A glutamate sat at the center of this site, within reach of two arginines and a tyrosine from the binder, with a nonpolar patch beside it. It belonged to the target, a GntR-family DNA-binding transcriptional regulator from Roseobacteraceae, and the binder was a helical miniprotein of 63 residues.

Target sequence: MDKAENGGDQRRSMVAYEVLLEKILSGELLPGSIIQERRLTEEIGVSRTPVRDALLMLENEGLLVRREPRMLQVKHMDTREYFDNLHIRQILEPEAASLAAQRVATAEVEALEARIEALAASDEPERAEIRATDERLHEMIGLNSGNPQLWRIVQGLRLQTLVFDVKSLPERRQATFAEHLTILGALKARNSDAARDAMFSHLENVRKSIIDHLTGGGASGR

Starting binder sequence: MKLSLIELFKRLMRRVFRRFFGGSGDFEKFLSSFDFDDPDEQKFIKNIFKDPKIRKYAEKLPD

Backbone model:
């Protein structure tokens, strides 16, 4: 009985969660900013309960931190945390790709290939579409790994990076498309070892590019 | 042609469904849990998309 009355609130909390996550991703809610619960409730147009539940979900996932009982804040991931997070991803995501090579539907791979190729050919691809395509790649791999626990861990690790200062490097855009296509080619070929290696190489390139950016190497010529 | 708010909401619901249920289960059953003729649900949907950034986000989601 209690759960039936909360069913509508739970569905609305899932929507509120997705909306709040997009606000973090887009930069509307910056790392370190203080959460204004009442304002968010008005903006999202639901009662306070679904919004509060969504905020609790984000806190439990490490995207928000409670500094005081009444002060909830967007987490600010520092550089050390980011590279610790990425290190774990480099252990887990190549394995997920290896497993997905034997499970993913070829049609799903081909559809994502076509989207990435279209983005790579565009003079000014939209950032939101690039981001959505990146999310779909990692979701497809994780969901097709055959190990739901693996996907839940990887999803959490990836979500945590949303509160790091650097979300994308425009100069890496075309290289990233090529790296994603290499992963997809290995998946289409059902080559587990190639998929593992392609994912690991992609994440190593991400690591190197962030290091280069933070030490001024990438910015020196631009 | 603009997508209707119902169409945008359905795209958002598919994103929610994939996030929380991993693509398992019946998306149409999940979607039917929202009564689009209910004035409270209509108000909820309208309020979500008052924010133009959320509207643009939903427009870029696959259907």
């Amino acid at each position: 009985m209690d759960k039936a009355e909360n069913g509508g609130d739970q569905r609305r909390s899932m929507v509120a969660y997705e909306v709040l996550l997009e606000k973090i991703l887009s930069g509307e809610l910056l790392p370190g900013s203080i959460i204004q619960e009442r304002r968010l409730t008005e903006e999202i147009g639901v009662s306070r309960t679904p919004v509060r539940d969504a905020l609790l979900m984000l806190e439990n996932e490490g995207l928000l931190v409670r500094r005081e009982p009444r002060m909830l804040q967007v987490k600010h991931m520092d550089t050390r945390e980011y590279f610790d997070n990425l290190h774990i991803r480099q252990i887990l995501e190549p394995e997920a790709a290896s497993l997905a090579a034997q499970r993913v539907a070829t049609a799903e791979v081909e559809a994502l290939e076509a989207r990435i190729e279209a983005l790579a050919a565009s003079d000014e691809p939209e950032r939101a579409e690039i981001r959505a395509t990146d999310e779909r790649l990692h979701e497809m791999i994780g969901l097709n790994s055959g190990n739901p626990q693996l996907w839940r861990i990887v999803q959490g690790l990836r979500l945590q990076t949303l509160v790091f200062d650097v979300k994308s490097l425009p100069e890496r855009r075309q290289a990233t498309f090529a790296e994603h296509l290499t992963i997809l080619g290995a998946l289409k070929a059902r080559n587990s070892d190639a998929a593992r290696d392609a994912m690991f190489s992609h994440l190593e390139n991400v690591r190197k590019s962030i290091i280069d950016h933070l030490t001024g190497g990438g910015a020196s010529g631009r | 042609m603009k997508l209707s708010l119902i169409e945008l909401f359905k795209r958002l619901m598919r994103r929610v469904f994939r996030r929380f249920f991993g693509g398992s289960g019946d998306f149409e059953k999940f979607l039917s849990s929202f009564d689009f003729d209910d004035p409270d649900e209509q108000k909820f949907i309208k309020n979500i998309f008052k924010d133009p950034k959320i509207r643009k986000y939903a427009e870029k989601l696959p259907d």

Nothing was measured at the bench: all structures and effects on binding were a model's predictions. Each mutant was built on the best design so far, called the parent, and every change was made in the binder.

## Mutant 1: F34W

The prediction marked F34W as probably a better binder than the starting design. In the loop after binder helix 2, phenylalanine had rested against target R11. Tryptophan kept that contact and also reached target V15, so the larger ring plausibly helped by covering more of the nonpolar patch. This mutant became the parent.

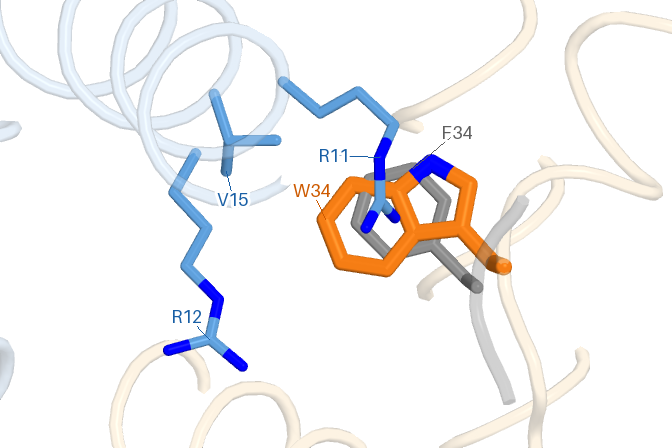
F34W beside target R11, R12 and V15, with the old side chain in gray, the new one in orange and target residues in blue. In every panel, a dashed line is a polar contact in that particular model; the text counts only contacts that most of the models share.

## Mutant 2: R15A and E41D

Set against the parent, R15A with E41D came out as a tie in predicted binding. Alanine on helix 1 gave up the salt bridges to target E18 and E135, while the shorter acid on helix 3 still paired with target R11 and R12. Either the lost bridges were worth little or the aspartate offset their loss. Neither change was kept from this mutant.

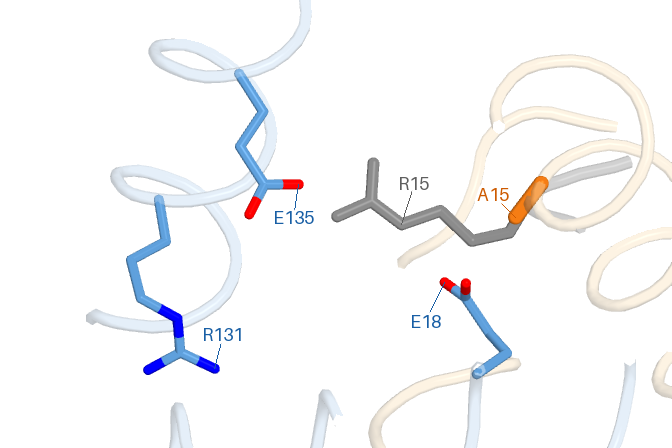
R15A with target E18, R131 and E135.

## Mutant 3: R19K

The modelled complex bearing R19K was likely looser than the parent's. Lysine on helix 1 preserved the salt bridge to target E18 and the contact with target Y17, but no longer reached target L21. Since the charge was unchanged, arginine's greater length and flat tip probably mattered. The parent kept R19.

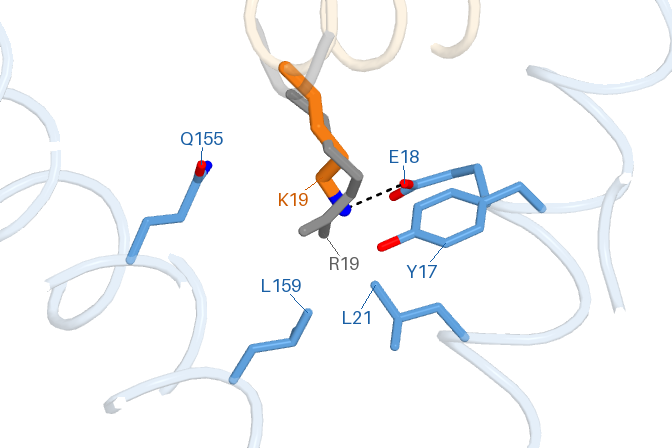
R19K among target Y17, E18, L21, Q155 and L159.

## Mutant 4: F20M, G22A and K60V

For the mutant carrying F20M, G22A and K60V, computed binding was on par with the parent's. Methionine on helix 1 met target M14, Y17 and M57, as phenylalanine had, and the new loop alanine leaned on target R152. Valine on helix 4 lost the salt bridge to target E126 but lay against target A128 and E129, with a backbone hydrogen bond to target R115. Gains and losses may have cancelled, and the parent stayed.

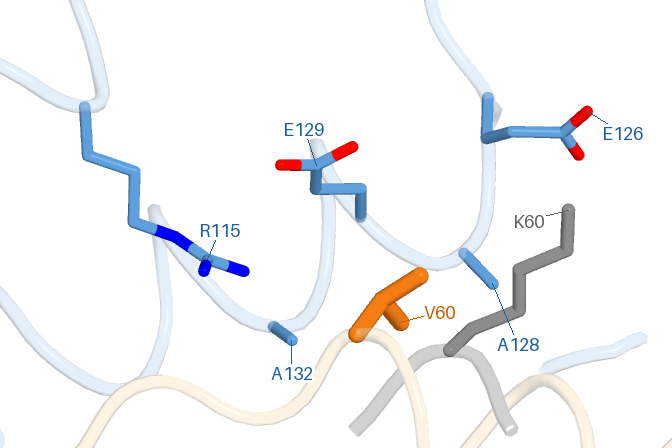
K60V near target R115, E126, A128, E129 and A132.

## Mutant 5: E41D and I54M

E41D combined with I54M was predicted to be a better binder. Aspartate held the salt bridge to target R12 but not to R11, and methionine on helix 4 touched target V19 just as isoleucine had. Elsewhere, binder R18 gained contact with target L143, and binder K60 and P62 with target R115. The local contacts did not explain the gain, and neither change could take sole credit. Both were carried forward.

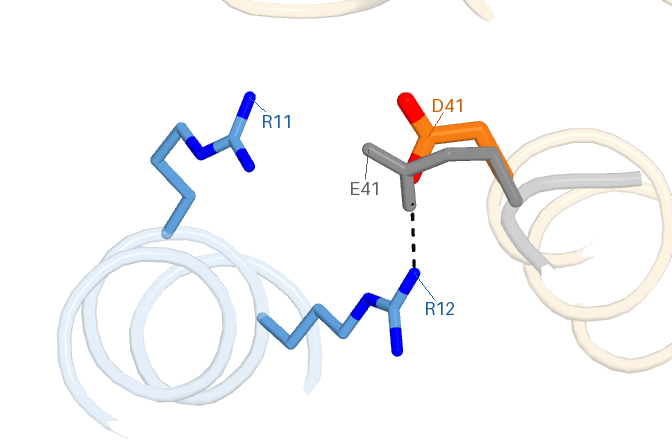
E41D facing target R11 and R12.

## Mutant 6: R19M and D41L

Between the parent and the mutant with R19M and D41L, predicted binding was a draw. The binder, however, sat differently on the target. Its salt bridges from these positions to target E18 and R12 were gone, and the methionine now lay among target E81, D84, N85 and I88. A tie in another pose said little about the original site, and the changes were dropped.

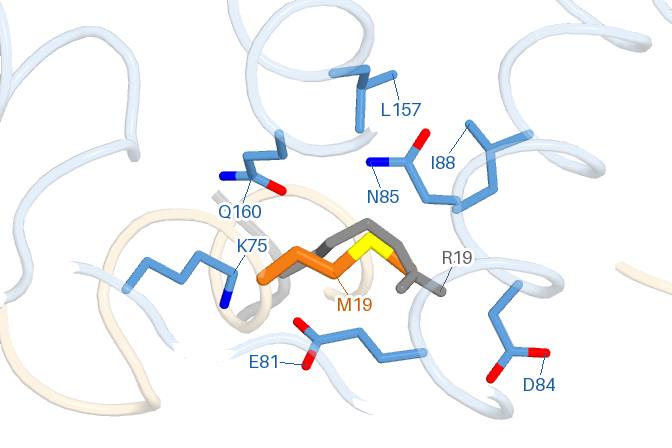
R19M near target K75, E81, D84, N85 and I88, with the old binder laid onto the new pose.

## Mutant 7: D51M

With D51M, the modelled complex was likely no tighter or looser than the parent's. The aspartate, in the loop before helix 4, had paired with target K23 while sitting near the like charge of target E28. Methionine exchanged both for packing against target V19 and E43, and binder N47 lost its hold on target G45. The trade appeared even, so D51 remained.

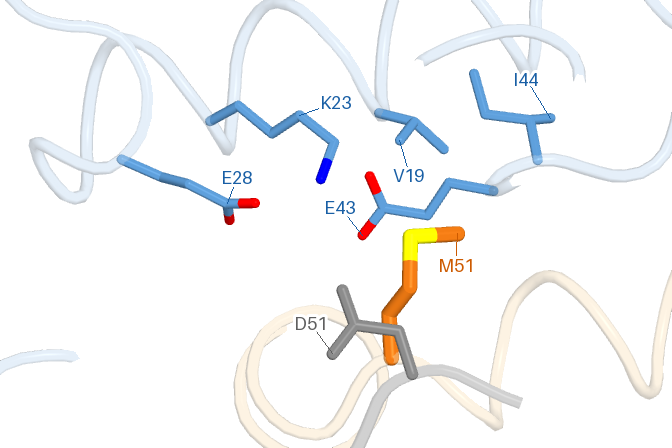
D51M with target V19, K23, E28 and E43.

## Mutant 8: I48M, D51N and L61K

Binding of the mutant with I48M, D51N and L61K was computed to be weaker than the parent's. Isoleucine on helix 3 had nestled against target V15 and V19, whereas methionine only grazed the surface. Asparagine hydrogen-bonded to the backbone of target E43, and lysine near the binder's end found no lasting partner. The pose shifted and binder W34 left target V15. Poorer coverage of that valine was a plausible cause, though no change was isolated. None was kept.

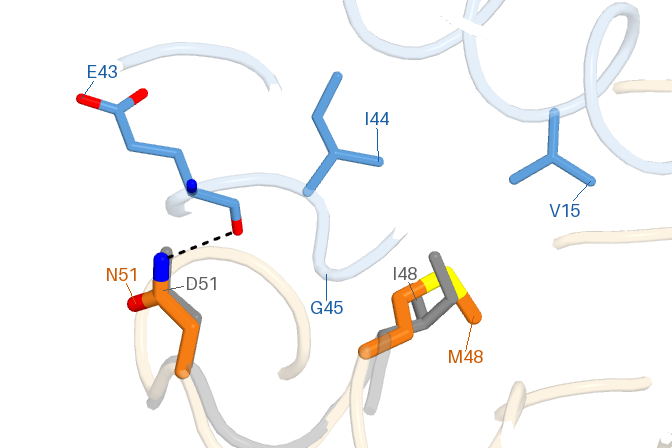
I48M and D51N near target V15, E43, I44 and G45, with the old binder laid onto the new pose.

## Mutant 9: F21W, F44Q and L61Y

The prediction labelled F21W, F44Q and L61Y together as probably a far worse binder. Tryptophan still met target M14, and tyrosine added a hydrogen bond to target E139. On helix 3, phenylalanine had covered target R12, V15 and V46; glutamine hydrogen-bonded to that arginine but let go of target V15, as did binder I48. New polar bonds seemingly could not replace the nonpolar packing, although the other two changes may have shared the blame. The parent stood.

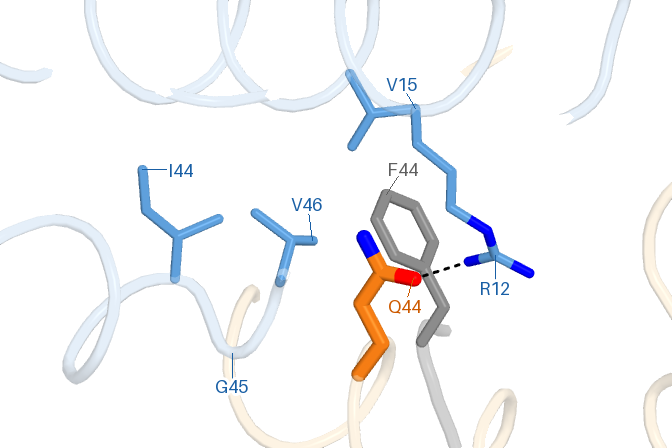
F44Q against target R12, V15 and V46.

## Mutant 10: F30I

F30I versus the parent gave neither a predicted advantage. Phenylalanine on helix 2 had only brushed target M14, and isoleucine made no consistent contact. A few contacts came and went elsewhere, but the position seemed too peripheral for this change to matter. It was not adopted.

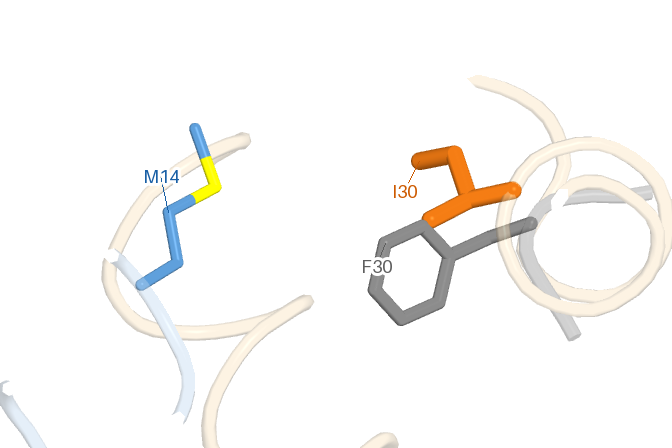
F30I beside target M14.

## Mutant 11: S33D, K60R and P62A

The complex bearing S33D, K60R and P62A was expected to be about as tight as the parent's. Position 33 on helix 2 kept its hydrogen bond to target R11, made through the binder's backbone. Arginine retained target E126 and A128 but lost target R115 and E129, and alanine surrendered the proline's packing on target R115 and R136. These losses carried no evident net cost, which the contacts left unexplained. The parent was unchanged.

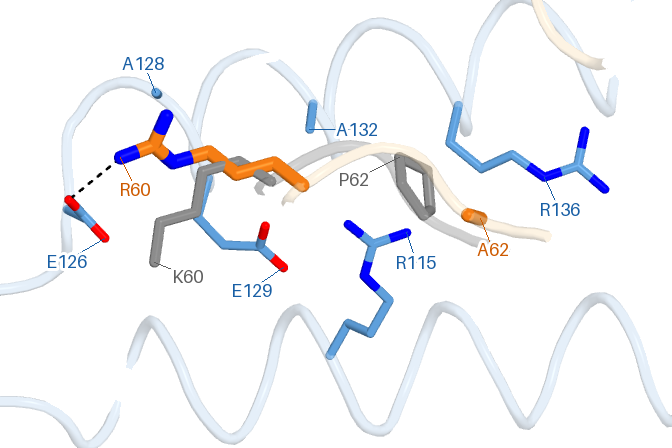
K60R and P62A near target R115, E126, A128, E129 and R136.

## Mutant 12: R15Y

For R15Y, predicted binding was far weaker than the parent's. Arginine had formed salt bridges with target E18, E135 and E139; tyrosine only leaned on the first and hydrogen-bonded to the second. Lost charge was probably not the whole story, because alanine here had tied when paired with E41D. The rigid ring may also have disturbed the fit, as binder M13, R18 and N47 all lost contacts. R15 was retained.

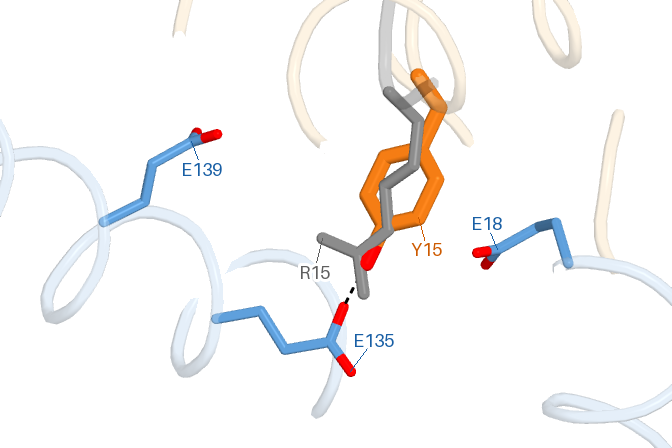
R15Y facing target E18, E135 and E139.

## Mutant 13: D41A and K60E

D41A together with K60E was modelled as probably a worse binder. The salt bridges to target R12 and E126 vanished, neither new residue held on to the target, and the binder took a different pose. Glutamate would plausibly be repelled by target E126 and E129, but its effect could not be separated from the loss of the aspartate. Both changes were discarded.

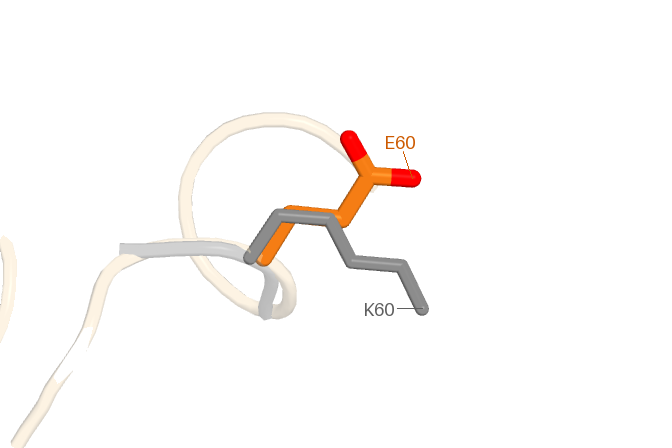
K60E, with the old binder laid onto the new pose and no target residue near enough to draw.

## Mutant 14: L12E and P62E

Comparing L12E plus P62E with the parent gave the parent a large predicted advantage. The glutamate at position 62 gained a salt bridge to target R136. The one on helix 1, however, placed a negative charge beside target E18, which also lost its hydrogen bond from binder Y57. Repulsion at the center of the site likely outweighed a gain at its edge, and neither change was kept.

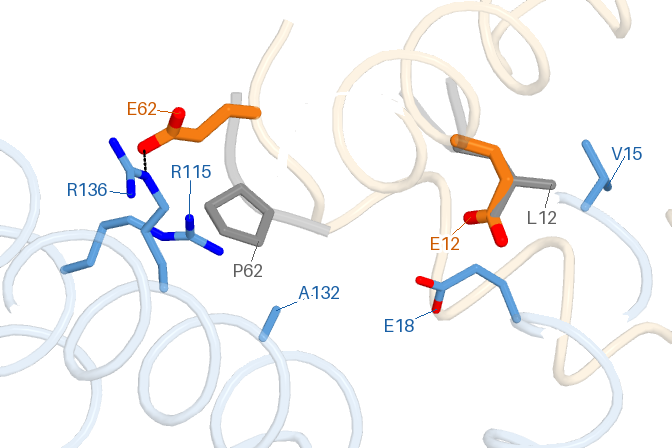
L12E and P62E with target V15, E18, R115, A132 and R136.

## Mutant 15: F20L and F44E

The complex with F20L and F44E was predicted to be far looser than the parent's. The binder could not be placed reliably, so there were no new contacts to read. In the parent, F20 had covered target M14, Y17 and M57, and F44 had covered target R12, V15 and V46. Methionine had earlier been tolerated at position 20, whereas both mutants with a polar residue at 44 fared very badly, making F44E the likelier culprit. Both phenylalanines stayed.

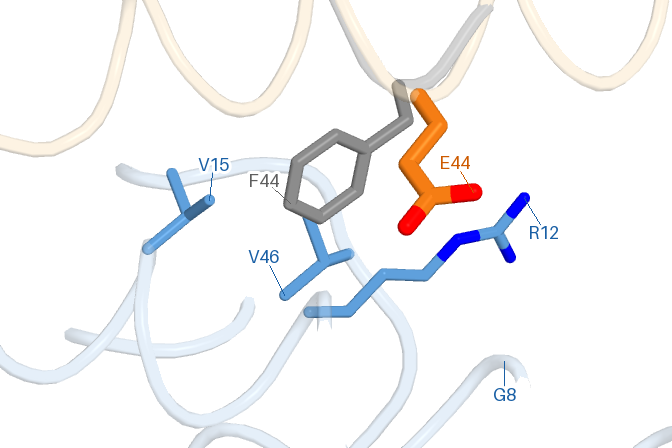
F44E near target G8, R12, V15 and V46, with the mutant laid onto the earlier design's pose.

## Mutant 16: R18N, S33Q and K60R

With R18N, S33Q and K60R, computed binding was stronger than the parent's. Asparagine on helix 1 removed a positive charge from beside target R136, hydrogen-bonded to target E139 and made a backbone hydrogen bond to target W151. Glutamine merely skimmed target R11. Arginine at 60 paired with target E126 and E129, and binder R19 gained hydrogen bonds to target Q155. Since K60R had already appeared in a tie, relief of repulsion by R18N was an attractive but unproven explanation. All three changes were kept.

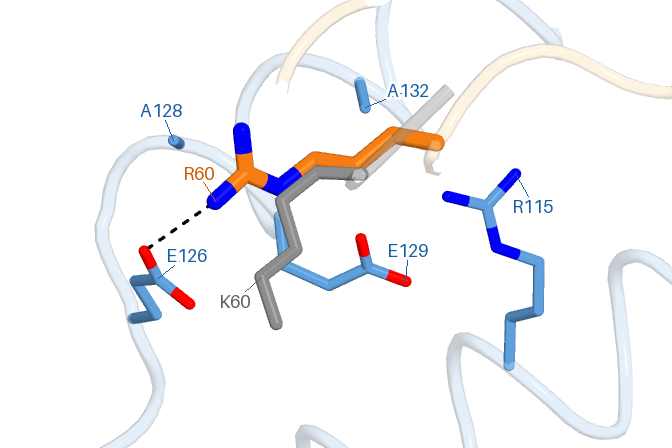
K60R among target R115, E126, A128, E129 and A132.

## What the predictions favored

The last mutant was the best overall and was predicted to bind far better than the starting design, with a confidently modelled interface. It carried R18N, S33Q, F34W, E41D, I54M and K60R.

Final binder sequence: MKLSLIELFKRLMRRVFNRFFGGSGDFEKFLSQWDFDDPDDQKFIKNIFKDPKMRKYAERLPD

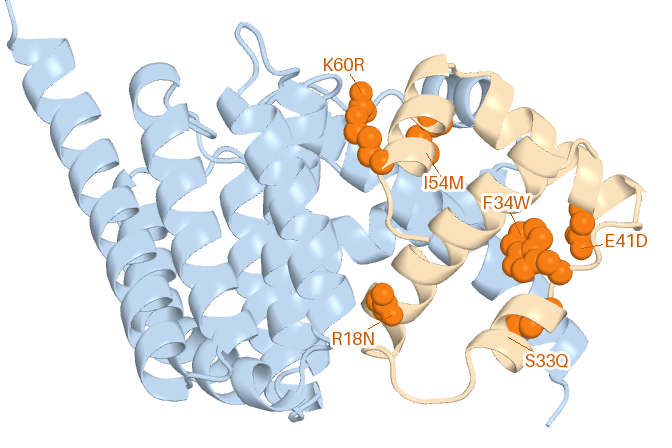
The final complex, with the target in pale blue, the binder in pale orange and side chains that differ from the start as orange spheres.

The predictions favored broad nonpolar coverage of target M14, V15 and V19, supplied by binder M13, V16, F20, F21, W34, F44, I48 and M54. Tryptophan at 34 was the only gain traced to a single change, while combined changes suggested keeping an aromatic ring at 44 and isoleucine at 48.

Around that core, they favored complementary charges: arginines at binder positions 15 and 19 for target E18, an aspartate at 41 for target R11 and R12, and a basic residue at 60 for target E126 and E129, although valine was tolerated there. A neutral polar side chain appeared to suit binder position 18, between target R136 and E139.

They disfavored tyrosine at binder position 15 and lysine at 19. On the less direct evidence of combined changes, they also argued against acids at 12 or 60, polar residues at 44, and trading the packing around target V15 for extra hydrogen bonds.